Substitutions in a minibinder against KilA

The target is the KilA protein, or possibly one domain of it, from an unclassified Desulfovibrio.

Target sequence: MLKPAAPIFNLPAIRKPVQVQPVEQAPFKTLPAKFLIGDKLVATNADGLISLTDLWKAAGGELKDRPKNWIRSAGPRDFINHLAAKSGGPKTALIHVKHGVGTFAHWQIALAYAKWLSPELHMQVNEVFMRYKTGDATLAEEVIDKVAAIYLLKLFN

Starting binder: MTREELALKIADETLDAAEEAVLEAYEESGVISPEDEYMLDTIEEAGVRTALAQIDAEEERRRRQ

The two are predicted to dock like this:
């Protein structure tokens, strides 16, 4: 997963006719440098993996909810195994422990963990999915507003 | 269960016992020391690695059956 380079101005791809290419898009090629879960920012590492440790702290930092306790349960283990099979790479490319810093994971794993930590987030993710499946056009307006906000932040950093 | 899976299960149980010992001391004293926080962080790191190893060991056993 790639972080955006640091250009001040990026032309919106939506406004410019783009030569059609196959829809074989990799998972999120450009994550924000910081990722909001609720109102908390979570770090990414150089490989674009998301800090599970930051998610855990943002959710209250209860020891029973630490990443090791979640990862070893049956559901997350099956999910991680499924993701690894699709990626064709080692599980260490999907979850990385950096000594003294924390645990970092692929965005699919991090989102699964965040939903487990936060039932409210889980409900919100389900709502977005159903809005998409039922063709709720106000969702597209919300997405456009978020892109505009991110673009302005990049302009002034 | 393979010998590797058994070893990983024992490692996981050892980590849980170590964590429980730290928590028991904390409940008794009401204070968590910097040494105990470091121990809990160490246990967490080892626990994640053990969980990933357990997944790999189970997958390898299935592939050989």

Nothing here has been tested at the bench: all structures and effects on binding are a model's predictions.

1. Under E44D, the binder's predicted affinity hardly moves. The shorter acid still lies against target R66 and K68 and hydrogen-bonds to the K68 backbone, though it no longer reaches P67. Keeping the charge and that bond seems to be enough. The starting design remains the template, on which the next candidate is built.

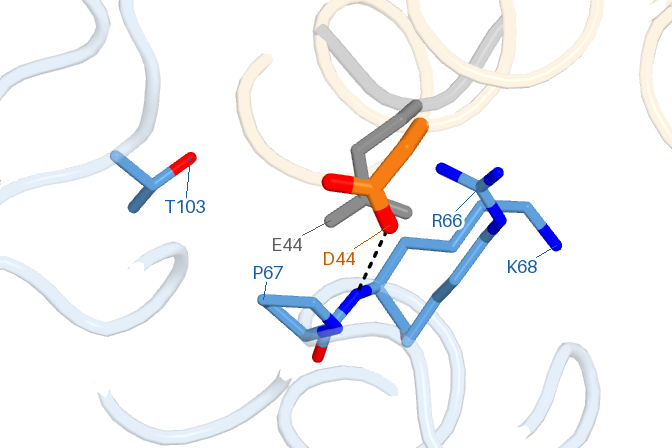
E44D beside target R66, P67, K68 and T103, with the old side chain gray, the new one orange and the target's residues blue. The close-ups each come from a single predicted structure, whose polar contacts are dashed; the text follows the consensus of the predictions, so the two can differ.

2. For A25S+A51S, the computed verdict is improved binding. Binder position 25 has no steady target contact with either residue. At 51, alanine rests against target I71 and R72, whereas serine only grazes these and R77. Some packing elsewhere is also lost, so the contacts do not explain the gain. Both substitutions enter the template.

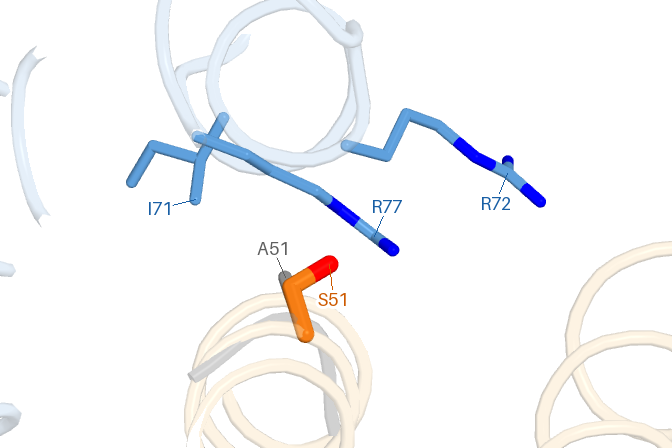
A51S near target I71, R72 and R77.

3. The expected effect of E45K+L52V on affinity is severely detrimental, and the model finds no convincing way to dock the candidate. In the template, binder E45 hydrogen-bonds to target H99 and the G100 backbone, while L52 packs against target I95. Lysine cannot accept hydrogen bonds as glutamate does, and valine has less reach than leucine; either could be responsible.

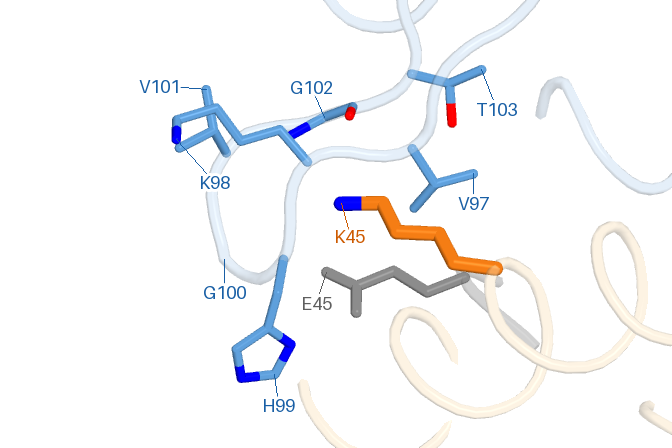
E45K, overlaid on the template's pose, beside target residues V97 through T103.

4. The G47D variant is predicted to bind far worse and is dropped. Binder G47 just brushes target K68. An acid beside a lysine may look attractive, but no reliable complex emerges, perhaps because there is too little room for a side chain.

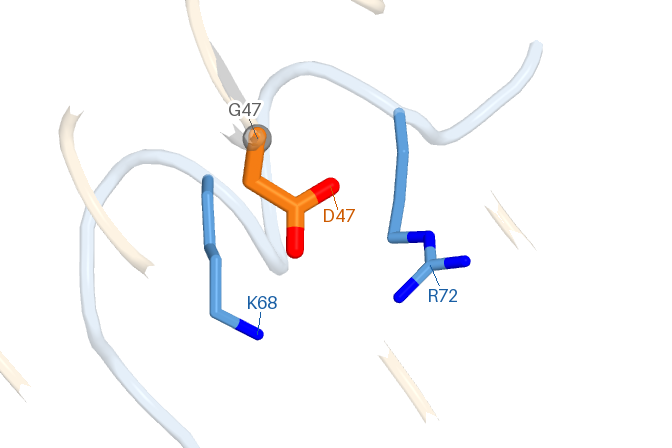
G47D, overlaid on the template's pose, near target K68 and R72.

5. Modelled binding strength for E44N is far lower than for the template. Asparagine keeps the hydrogen bond to the target's K68 backbone but stops packing against that residue, and the binder shifts. Since the similarly sized aspartate is tolerated, the likely cause is the loss of negative charge between target R66 and K68.

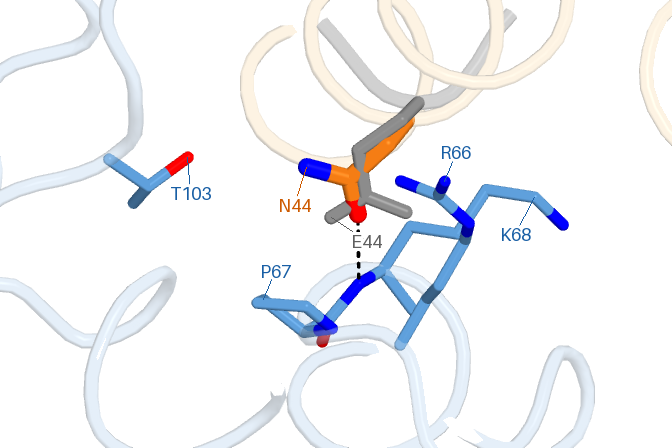
E44N beside target R66, P67, K68 and T103.

6. Under E19K+R49F, predicted affinity falls sharply, and the binder's placement becomes uncertain. E19K replaces a salt-bridge partner of target K68 with a like charge, while R49F puts a rigid ring where a flexible arginine lies against target V97. Repulsion is a plausible cause, but the two effects cannot be separated.

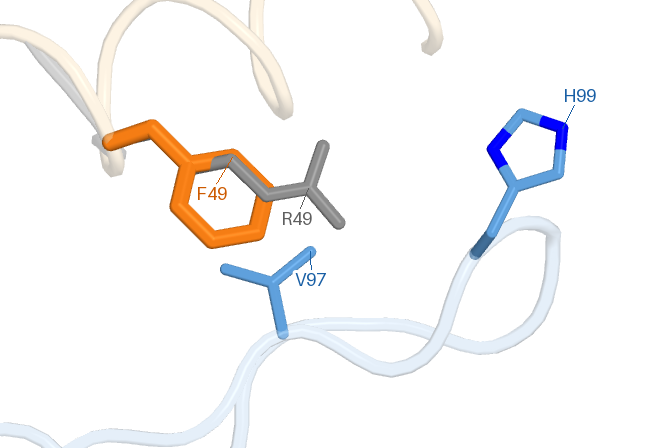
R49F near target V97 and H99.

7. For G47Q, the computed verdict is much worse binding. Glutamine does pack against target K68, but the binder shifts, and its L40, I43 and E44 lose packing against target L63, K68 and P67, respectively. With both an acidic and a neutral replacement faring badly, glycine's small size is probably what matters.

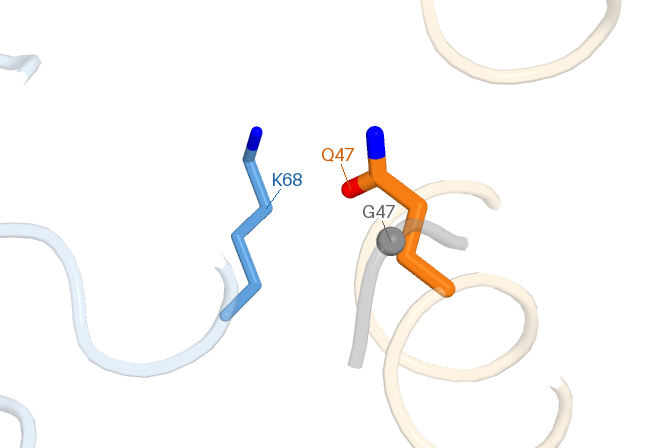
G47Q beside target K68.

8. The expected effect of I55M on affinity is beneficial. Methionine keeps isoleucine's contacts with target R77 and K91 and also reaches I80. Its longer, unbranched chain probably fits better among these partly greasy side chains. Elsewhere, binder L23 regains target L63 and binder V48 picks up T103. M55 joins the template.

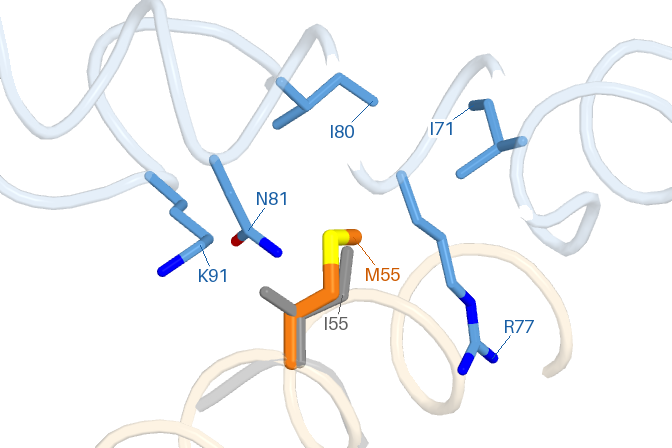
I55M among target I71, R77, I80, N81 and K91.

9. The D12E+E44D variant is predicted to bind better and becomes the template. Binder E12 keeps the salt bridge to target R72 and, being a carbon longer, also packs against it. D44 again gives up target P67 while holding R66 and K68. Because E44D alone made little difference in candidate 1, D12E is the likelier source of the gain.

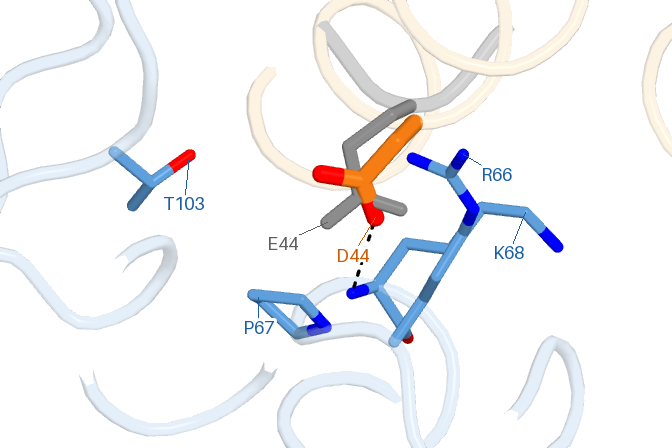
E44D beside target R66, P67, K68 and T103.

10. Modelled binding strength for L40Y is lower than for the template. Tyrosine retains leucine's contact with target L63 and adds one with R66, so the contacts alone do not account for the decline. A compact aliphatic side chain may simply fit this spot better.

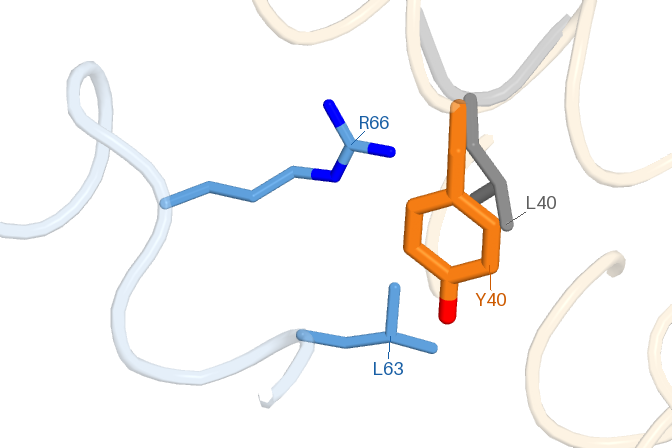
L40Y near target L63 and R66.

11. Under D44T+Q54W, predicted affinity drops steeply. Threonine hydrogen-bonds to target R66 but loses the charge, the packing against K68 and the bond to its backbone. Tryptophan still lies against target R77, but the hydrogen bonds that binder Q54 and S51 make to it in the current template both disappear. Either site could explain the loss.

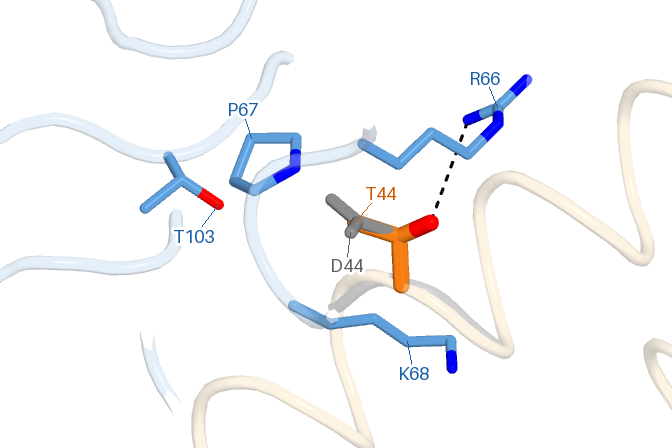
D44T beside target R66, P67, K68 and T103.

12. For L52Q+M55S, the computed verdict is much weaker binding. Glutamine leaves target I95 and hydrogen-bonds to the K91 backbone, while serine loses I80 and only skims R77, N81 and K91. The binder shifts. Removing two neighboring hydrophobic side chains probably costs more than one new hydrogen bond can repay.

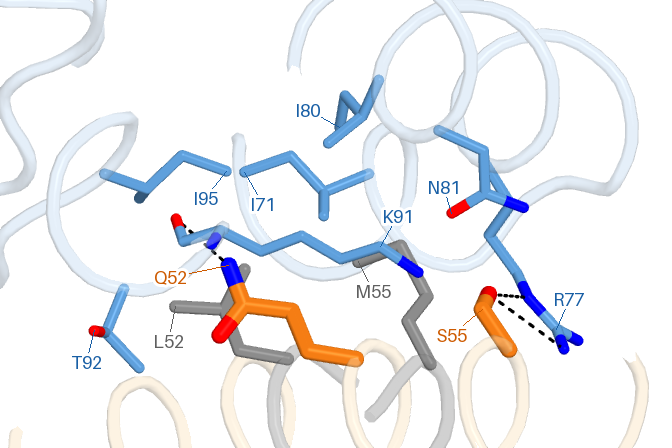
L52Q and M55S among target I71, R77, I80, K91 and I95.

13. The expected effect of M55W on affinity is detrimental. Tryptophan keeps methionine's partners and adds target I71, but binder S51 and Q54 lose their hydrogen bonds to target R77, which gains a salt bridge with binder E58. The bulky ring may disturb the polar arrangement around that arginine.

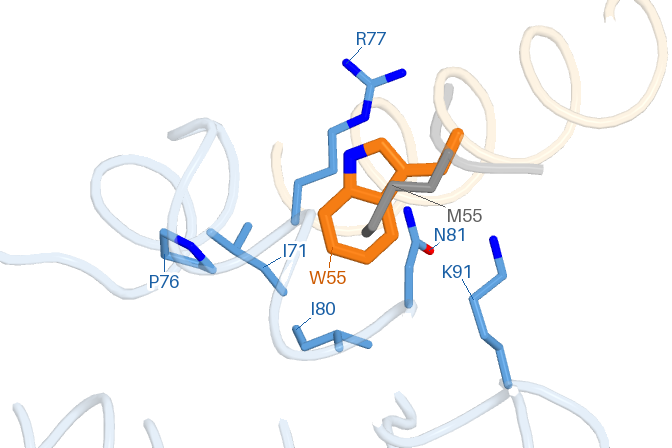
M55W among target I71, R77, I80 and K91.

14. The D44E variant brings no clear predicted gain or loss, so the template keeps D44. Glutamate preserves the hydrogen bond to the target's K68 backbone and adds a salt bridge to R66, while some packing elsewhere is lost. Either acid seems to serve, which supports crediting D12E in candidate 9.

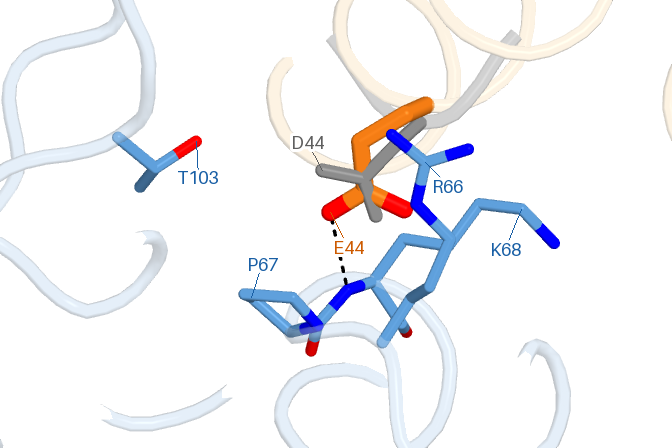
D44E beside target R66, P67, K68 and T103.

15. Modelled binding strength for L52D is far below the template's, with no dependable docking arrangement. A short, charged group replaces the leucine that covers target I95. Aspartate is costly to strip of water and makes a poor partner for isoleucine, so this position probably needs hydrophobic packing.

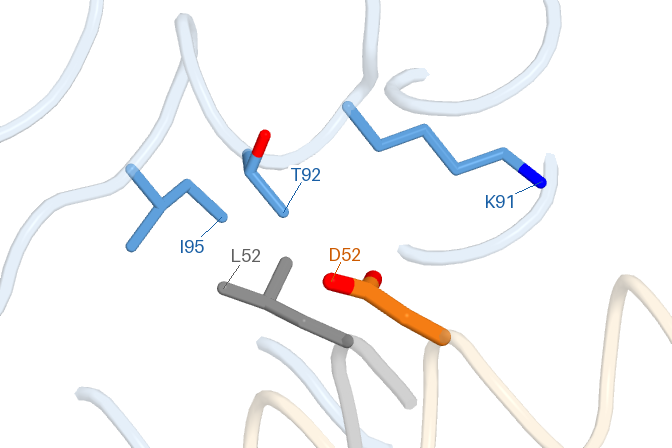
L52D near target K91, T92 and I95.

16. Under E12L+D44S, predicted affinity goes down. Leucine loses the salt bridge to target R72 and makes only glancing contact with R72 and R77. Serine stays against target R66 and K68 but lacks the backbone hydrogen bond. Each substitution removes an acid facing basic residues, and both may contribute.

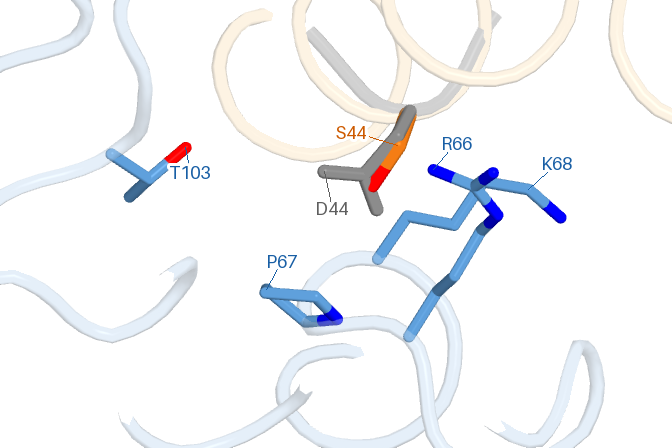
D44S beside target R66, P67, K68 and T103.

17. For L40R, the computed verdict is weaker binding. Arginine gives up the packing against target L63 and brings a positive charge close to target R66. Lost hydrophobic contact and repulsion probably both count against it.

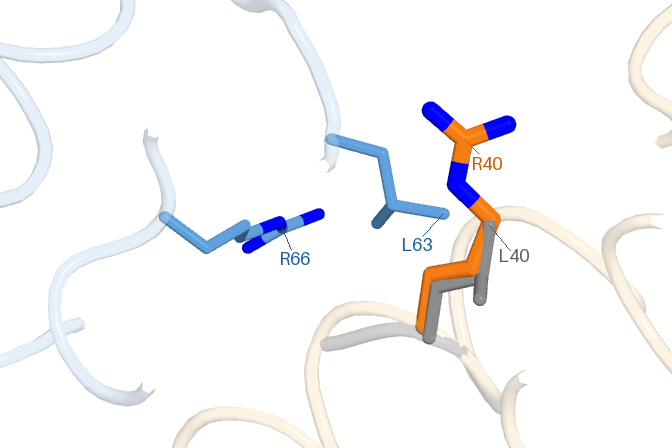
L40R near target L63 and R66.

18. The expected effect of S51W+E59D on affinity is strongly detrimental. D59 keeps the salt bridge to target K91. Tryptophan trades serine's hydrogen bond to target R77 for packing against I71, R72, R77, I80 and I95, while distant contacts rearrange, including the loss of binder L23's contact with target L63. The ring may prop the partners apart, though its effect is not isolated.

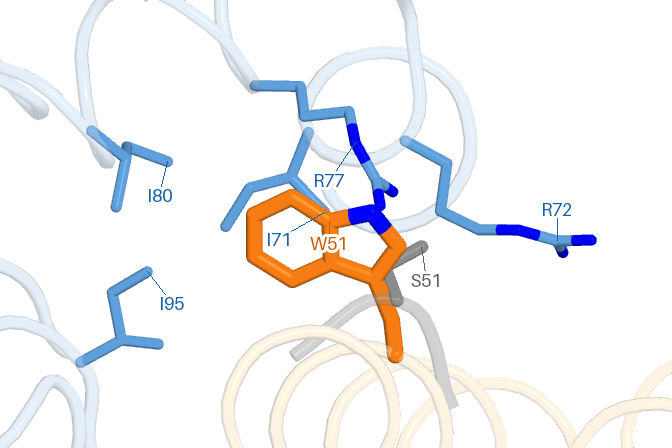
S51W among target I71, R72, R77, I80 and I95.

The best design overall is candidate 9, which carries D12E+A25S+E44D+A51S+I55M. It is predicted to bind far better than the starting binder, and its interface is modelled with confidence.

Final binder: MTREELALKIAEETLDAAEEAVLESYEESGVISPEDEYMLDTIDEAGVRTSLAQMDAEEERRRRQ

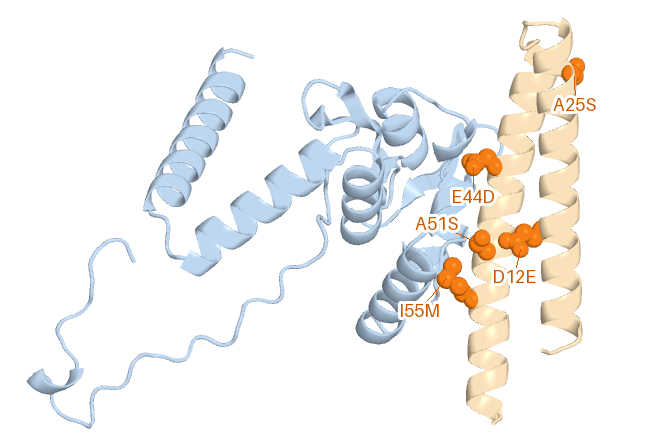
The final complex, with the target pale blue, the binder pale orange and the side chains that differ from the start as orange spheres.

Against this target, the predictions favor a binder that meets basic residues with acids. Position 44 takes either aspartate or glutamate beside target R66 and K68, and glutamate appears preferable at 12, facing R72. Binder D16, E19, D41, D56 and E59 supply further salt bridges to target R72, K68, R66 and K91, while E45 hydrogen-bonds to target H99 and G100. None of these last six is tested alone.

The predictions also favor medium-sized hydrophobic side chains: binder L40 against target L63, L52 against I95, and M55 against R77, I80 and K91. Binder V48, never varied, sits centrally against target P67, K68, I71 and V97. Position 47 does best as glycine, and the small S51 and polar Q54 both hydrogen-bond to target R77 in the final model.

The changes to avoid, by these predictions, are removing the charge at 44, adding a side chain at 47, putting a positive charge at 40 or an acid at 52, and placing large rings at 40, 55 and probably 51. Touching more of the target does not by itself improve predicted binding.